A nanobody at this site has to fit a chemically mixed surface, where helices bearing aromatic, polar and acidic side chains lie beside a strand with exposed backbone groups. Any polar group it covers gives up water and needs a partner in return. The target is the type I-MYXAN CRISPR-associated protein Cas6/Cmx6 from an unclassified Nostoc, possibly just one domain of it. All structures and effects here are computational predictions, and none has been confirmed by experiment.

Target sequence: MDLIFNLIGETVPLDHGHELFSAIAHFEPELHKLNTVGIHTIVGIPKEGVIQLTKNSRLRIRLPVDQVRLVYPLAGKSLKIGKHTIRLGIPEIYLLEPAERLRSRIVIIQGYQEPGC

Starting nanobody: QVQLVESGGGLVQAGGSLRLSCAASGFTFPPVSGYWYRQAPGKEREWVAAIKFSDGSTRYADSVKGRFTISRDNAKNTVYLQMNSLKPEDTAVYYCNVLARVSSGWYGSYWGQGTQVTVSA

Computed backbone of the complex, before any changes:
Amino acid sequence: MDLIFNLIGETVPLDHGHELFSAIAHFEPELHKLNTVGIHTIVGIPKEGVIQLTKNSRLRIRLPVDQVRLVYPLAGKSLKIGKHTIRLGIPEIYLLEPAERLRSRIVIIQGYQEPGC
Amino acid sequence: QVQLVESGGGLVQAGGSLRLSCAASGFTFPPVSGYWYRQAPGKEREWVAAIKFSDGSTRYADSVKGRFTISRDNAKNTVYLQMNSLKPEDTAVYYCNVLARVSSGWYGSYWGQGTQVTVSA
Repeated sequence: MDLIFNLIGETVPLDHGHELFSAIAHFEPELHKLNTVGIHTIVGIPKEGVIQLTKNSRLRIRLPVDQVRLVYPLAGKSLKIGKHTIRLGIPEIYLLEPAERLRSRIVIIQGYQEPGC
Repeated sequence: QVQLVESGGGLVQAGGSLRLSCAASGFTFPPVSGYWYRQAPGKEREWVAAIKFSDGSTRYADSVKGRFTISRDNAKNTVYLQMNSLKPEDTAVYYCNVLARVSSGWYGSYWGQGTQVTVSA
């Protein structure tokens, strides 16, 4: 499943994957116990060295359904992403379609073995 | 298939040094970040160090600053932790964590099984 957070803020670094994951892992130390976590880059308008956030910009985190309680508490938190700060809104929950689940399992499984579904 | 293989743990006396290695293989795209975490018995897992592969920039927990050094070898997809001036409170299982691109826009987080570090008084 996906947790999809609305964002409150203006910008993030153009290349923010490292800083984004680092900021998330800071708030949830048990994130390292999740064997199947995917994080999507924040999409927006590229400008000189930054991504300008739009009303459609989201933080999307993909995880097993039984582990949502570890990530949901990020709601309302502020993340420092390099020199940029964003605040997370209330997430939408998105259950993957069967075909999306199959593709997602392949992507996540590349990192470790998933116990049976 | 992706594998992280940790090595270099062991028993060492206080004041000693160890170098941990985490060899990553089976990635479609090169790793973008490396991290070390540790977990002492009965405690929560804690972050120790981070490195960004692209520019080599590093960050450390306050408890290890000046004693530990994280590094990487981009050609070998390997993350290292040089641990100097070890103290008994550094005793823990040390876990390697790697962030890598897995598809367009998506990053995955991968974990090793851990290596034991024991520092005797």

Residues are numbered sequentially along each chain, without an antibody numbering scheme. Every edit is in the nanobody, and each mutant is compared with the parent sequence, meaning the best design so far.

The first mutant is G105S, in CDR3, where the glycine hydrogen-bonds through its backbone to the target's Thr41. It is predicted to bind better and becomes the parent sequence. Serine keeps the backbone pairing and adds packing against the target's His40. Nanobody Val32 also meets target His18, while contacts with target Gln110 fall away. A small side chain probably fills space beside the strand and steadies the loop.

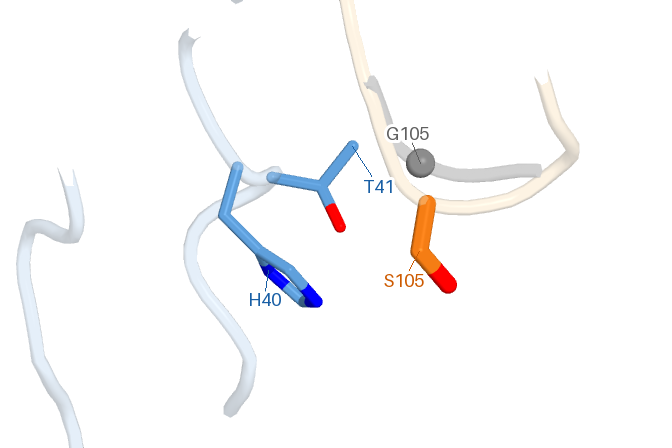
G105S beside target His40 and Thr41, with the old residue in gray, the new one in orange and the target's residues in blue. Only one of the repeated predictions is pictured each time, with dashes for its possible hydrogen bonds; the text goes by what most predictions agree on, which may be fewer bonds.

Next come V32F in CDR1 and K52Y in CDR2. Both old residues rest on the target's His18, and Lys52 forms a salt bridge with its Glu19. The mutant is predicted to bind much worse, and no reliable complex emerges. Losing the charge pair or crowding His18 with aromatic rings could each be responsible.

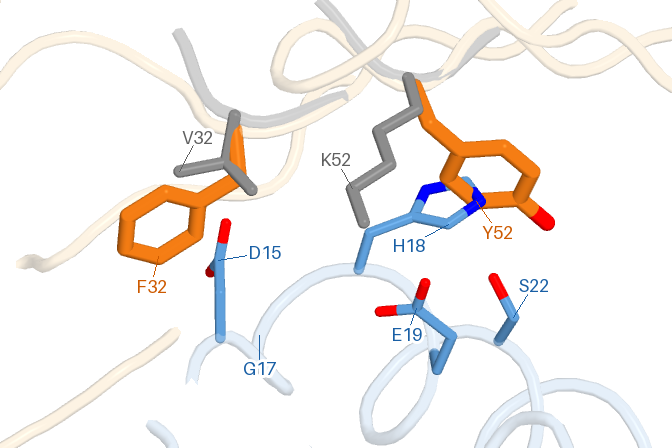
V32F and K52Y overlaid on the parent's pose, near target Gly17, His18, Glu19 and Ser22.

K52H changes the same lysine, this time with W106R in CDR3. Trp106 lies across the target's Gly38, Ile39 and His40 and touches its Arg60, Arg62 and Val107. This pair is predicted to be very harmful. The nanobody's placement becomes uncertain, perhaps because arginine brings positive charge toward the target's arginines, or because histidine is too short and too weakly charged to replace the lysine.

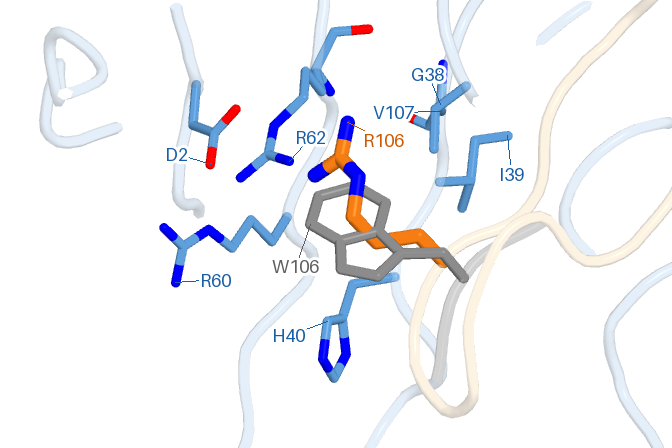
W106R overlaid on the parent's pose, among target Gly38, Ile39, His40, Arg60 and Arg62.

A50L enlarges a CDR2 residue with no lasting target contact, while S105G removes the serine side chain from the target's His40. Binding is predicted to be much worse, with no dependable binding geometry. The reversion gives up an earlier gain, and leucine may also crowd neighboring nanobody residues.

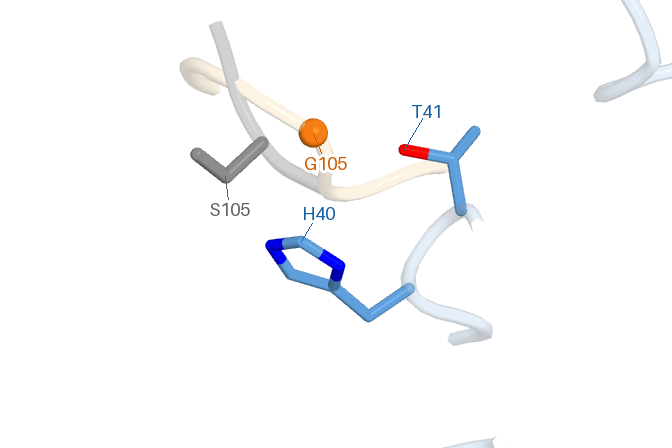
S105G beside target His40 and Thr41.

S105G now appears with W106N, changing adjacent residues that together cover the target's strand from Gly38 to Thr41. The mutant is predicted to bind far worse and finds no convincing position. Asparagine cannot supply the broad face of a tryptophan, and glycine may loosen the loop further.

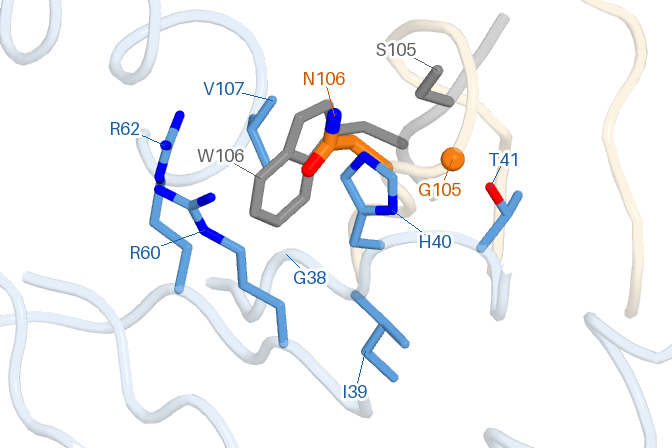
S105G and W106N overlaid on the parent's pose, along target Gly38 to Thr41, Arg60 and Arg62.

V32T alone swaps a methyl for a hydroxyl on the CDR1 valine that touches the target's His18. The edit is predicted to be harmless but brings no gain, so the parent sequence stays. Threonine makes no consistent target contact, suggesting that the valine's packing contributes little.

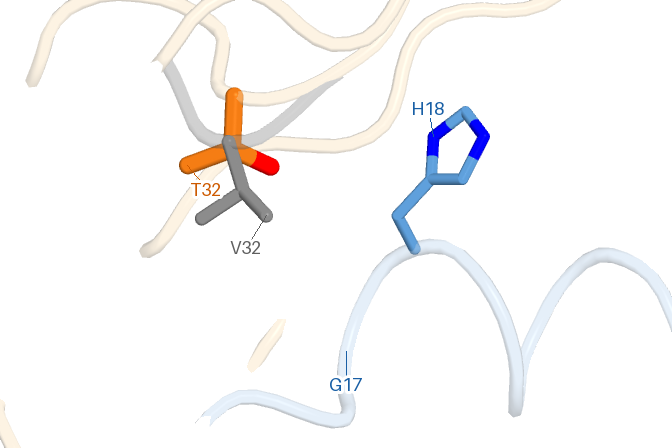
V32T near target Gly17 and His18.

The next mutant combines T28I, at a CDR1 position with no regular target contact, and S104D, at a CDR3 serine that only grazes the target's Thr41. Together they are predicted to be helpful, and both enter the parent sequence. Ile28 still makes no steady contact and Asp104 merely brushes Thr41, so the contacts explain neither the gain nor which edit supplies it.

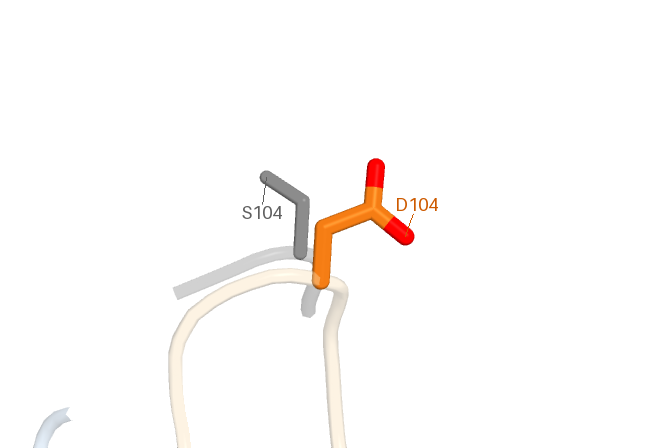
S104D, with no target residue close enough to draw.

N97R and L99M both fall in CDR3. Asn97 just reaches the target's Phe21, and Leu99 packs against that ring and target Gly17. The mutant is predicted to bind much worse. Yet methionine keeps the leucine's contacts, arginine packs on Phe21 and hydrogen-bonds to the backbone of target Leu34, and nanobody Tyr37 meets target His32. Burying a charge by this hydrophobic patch, or introducing a more flexible side chain, may cost more than the added contacts return.

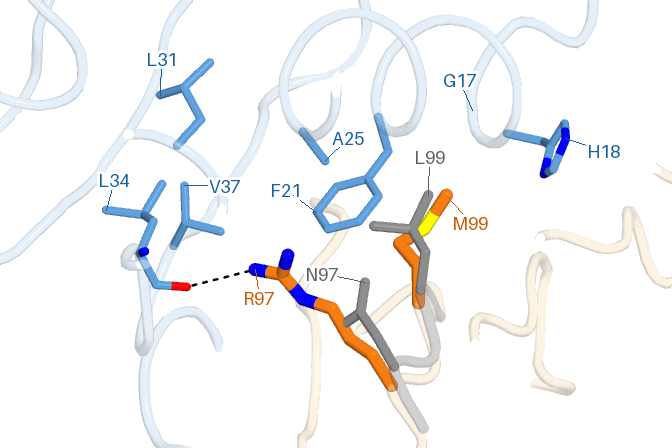
N97R and L99M near target Gly17, Phe21, Leu34 and Val37.

A50Y replaces an alanine now in faint contact with the target's His18. Its companion, Y110L, replaces a CDR3 tyrosine that packs against target Gly111 and Tyr112 and hydrogen-bonds to the Gly111 backbone. The combination is predicted to be severely harmful, leaving no trustworthy complex. Position 50 may lack room for a ring, and leucine lacks the tyrosine's flat face and hydroxyl.

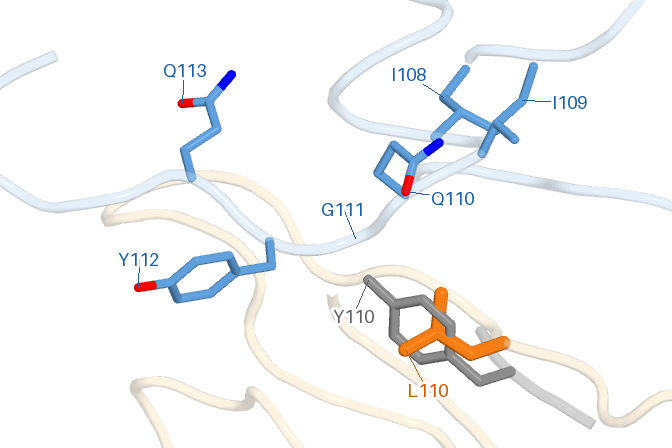
Y110L beside the target stretch from Ile108 to Gln113.

I28T and S105G restore two starting residues. Ile28 has no steady partner, whereas Ser105 rests on the target's His40 and pairs with its Thr41. Predicted binding is far worse. The nanobody shifts: Gly105 still bonds to Thr41 but loses His40, and at target His18 a hydrogen bond from Tyr35 appears as Val32 withdraws. This fits the earlier preference for Ser105, although Ile28 may matter too.

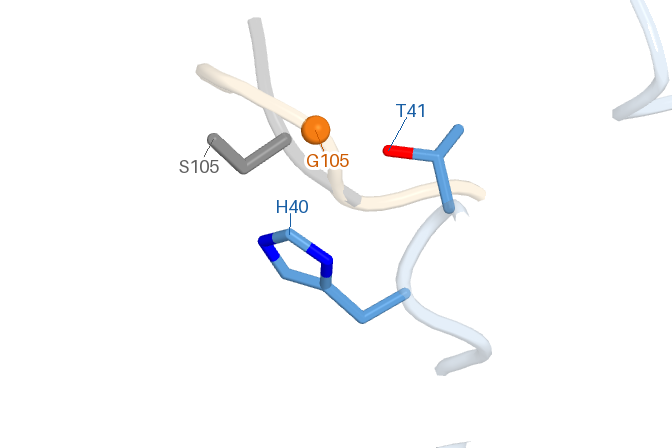
S105G next to target His40 and Thr41.

G26E alters a CDR1 glycine without a stable target contact, and W106G removes the ring covering the target's strand and its Arg60 and Arg62. This mutant is predicted to bind much worse and cannot be placed with confidence. The missing ring is the likelier cause, though the glutamate is not tested alone.

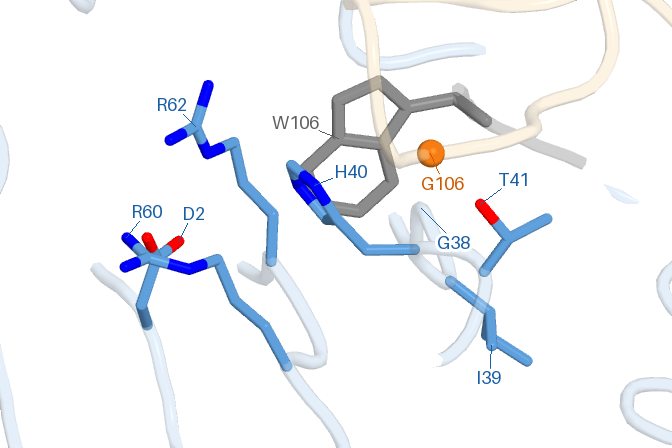
W106G opposite target Gly38 to Thr41, Arg60 and Arg62.

In the following mutant, F27Y changes a CDR1 residue with no sustained target contact, and I51E changes a CDR2 residue that skims the target's His18. The pair is predicted to be harmful. Neither new residue holds a contact, although nanobody Tyr35, Arg45 and Trp106 gain interactions with target His18, His32 and Val107, respectively. Isoleucine here usually faces a nanobody's core, so a charge might disturb the support for CDR2.

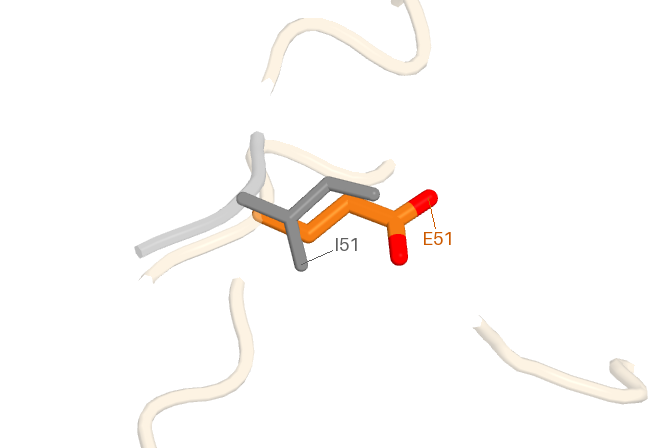
I51E, with no target residue near enough to show.

G26T gives a branched side chain to the CDR1 glycine, which has no lasting partner on the target. It is predicted to bind about as well as the parent sequence and is not kept. Thr26 makes no steady contact either, while nearby Phe27 and Phe29 come to rest on target Gln110, apparently to little effect.

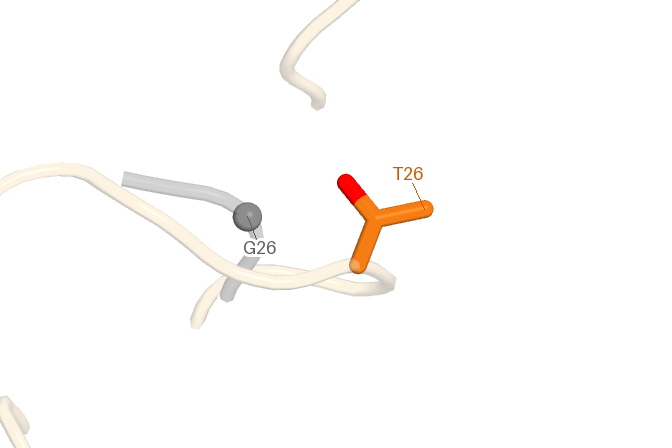
G26T with the parent overlaid on the mutant's pose, and no target residue close enough to draw.

L99T and W106S shrink two CDR3 side chains, the leucine on the target's Gly17 and Phe21 and the tryptophan on its strand and arginines. The edits are predicted to be very harmful, and no well-defined complex results. Small hydroxyl-bearing residues probably cover too little of these surfaces.

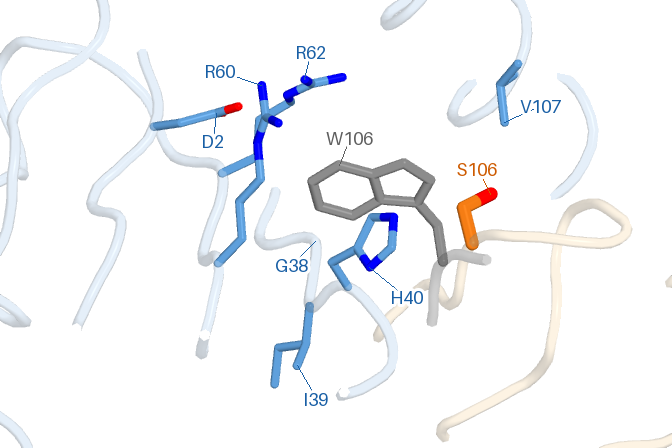
W106S overlaid on the parent's pose, facing target Gly38, Ile39, His40, Arg60 and Arg62.

P31L replaces a CDR1 proline with no steady target contact, and S109V replaces a CDR3 serine lying against the target's Phe21. The mutant is predicted to bind better, and both edits join the parent sequence. The new leucine finds no regular partner, but Val109 packs on target Phe21 and Val37 and pairs with the Val37 backbone. Nanobody Val2 and Tyr110 also gain hydrogen bonds to the backbones of target Gln110 and Ile108, respectively. Valine is hydrophobic and favors strands, which plausibly suits this spot, though P31L may share the credit.

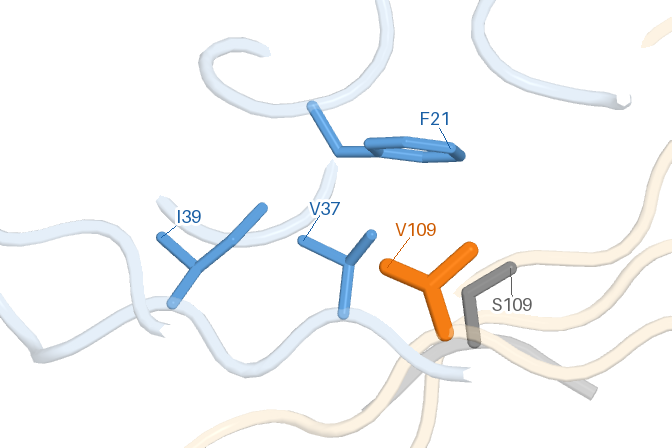
S109V beside target Phe21, Val37 and Ile39.

Y35W and Y107I exchange two tyrosines. Tyr35, in CDR1, packs on the target's Phe21 and hydrogen-bonds to its Ser22. Tyr107, in CDR3, touches target Gly17, Ile39 and Thr41 and pairs with the Ile39 backbone. The mutant is predicted to bind far worse. Ile107 keeps those partners, while Trp35 retains Phe21 and reaches target His32 but loses the Ser22 bond. Nearby contacts rearrange, with nanobody Arg45 leaving His32 and Leu99 leaving Gly17. The larger ring may disrupt the fit, or isoleucine may fill its site less well.

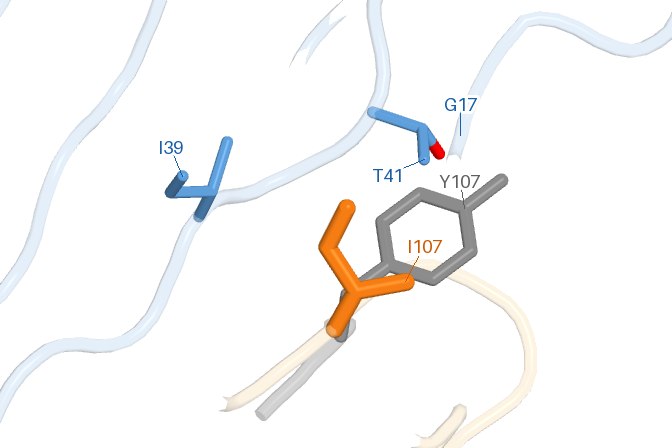
Y107I near target Gly17, Ile39 and Thr41.

The best design overall carries T28I, P31L, S104D, G105S and S109V. It is predicted to bind much better than the starting nanobody, with a confidently modelled interface in which Ile28, Phe29 and Ser103 also touch target Gln113.

Final nanobody: QVQLVESGGGLVQAGGSLRLSCAASGFIFPLVSGYWYRQAPGKEREWVAAIKFSDGSTRYADSVKGRFTISRDNAKNTVYLQMNSLKPEDTAVYYCNVLARVSDSWYGVYWGQGTQVTVSA

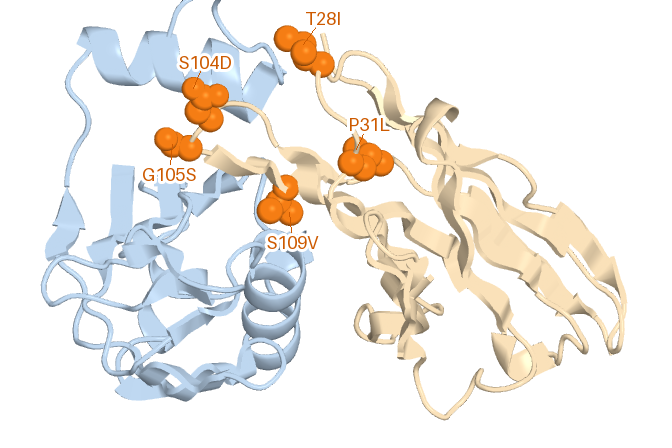
The whole final complex, with the target in pale blue, the nanobody in pale orange and side chains that differ from the start as orange spheres.

For this target, the predictions favor a CDR3 that runs along the strand from Val37 to Thr41, pairing with its backbone through nanobody positions 105, 107 and 109. They prefer serine to glycine at 105, the only gain traced to a single edit. They also support a broad tryptophan at 106 over the strand and target arginines, tyrosines at 107 and 110, and hydrophobic Leu99 and Val109 against target Phe21. On the helix, the favored arrangement keeps nanobody Tyr35 bonded to target Ser22 and Lys52 paired with target Glu19. Nanobody positions 26 and 32 tolerate threonine without benefit.

The predictions argue against small, polar or positive replacements for Trp106, bulk at 50, and charge at 51 or 97, although each warning comes from paired edits. Added contacts alone do not ensure better predicted binding, and the favored designs build on the strand pairing while leaving the helix contacts in place.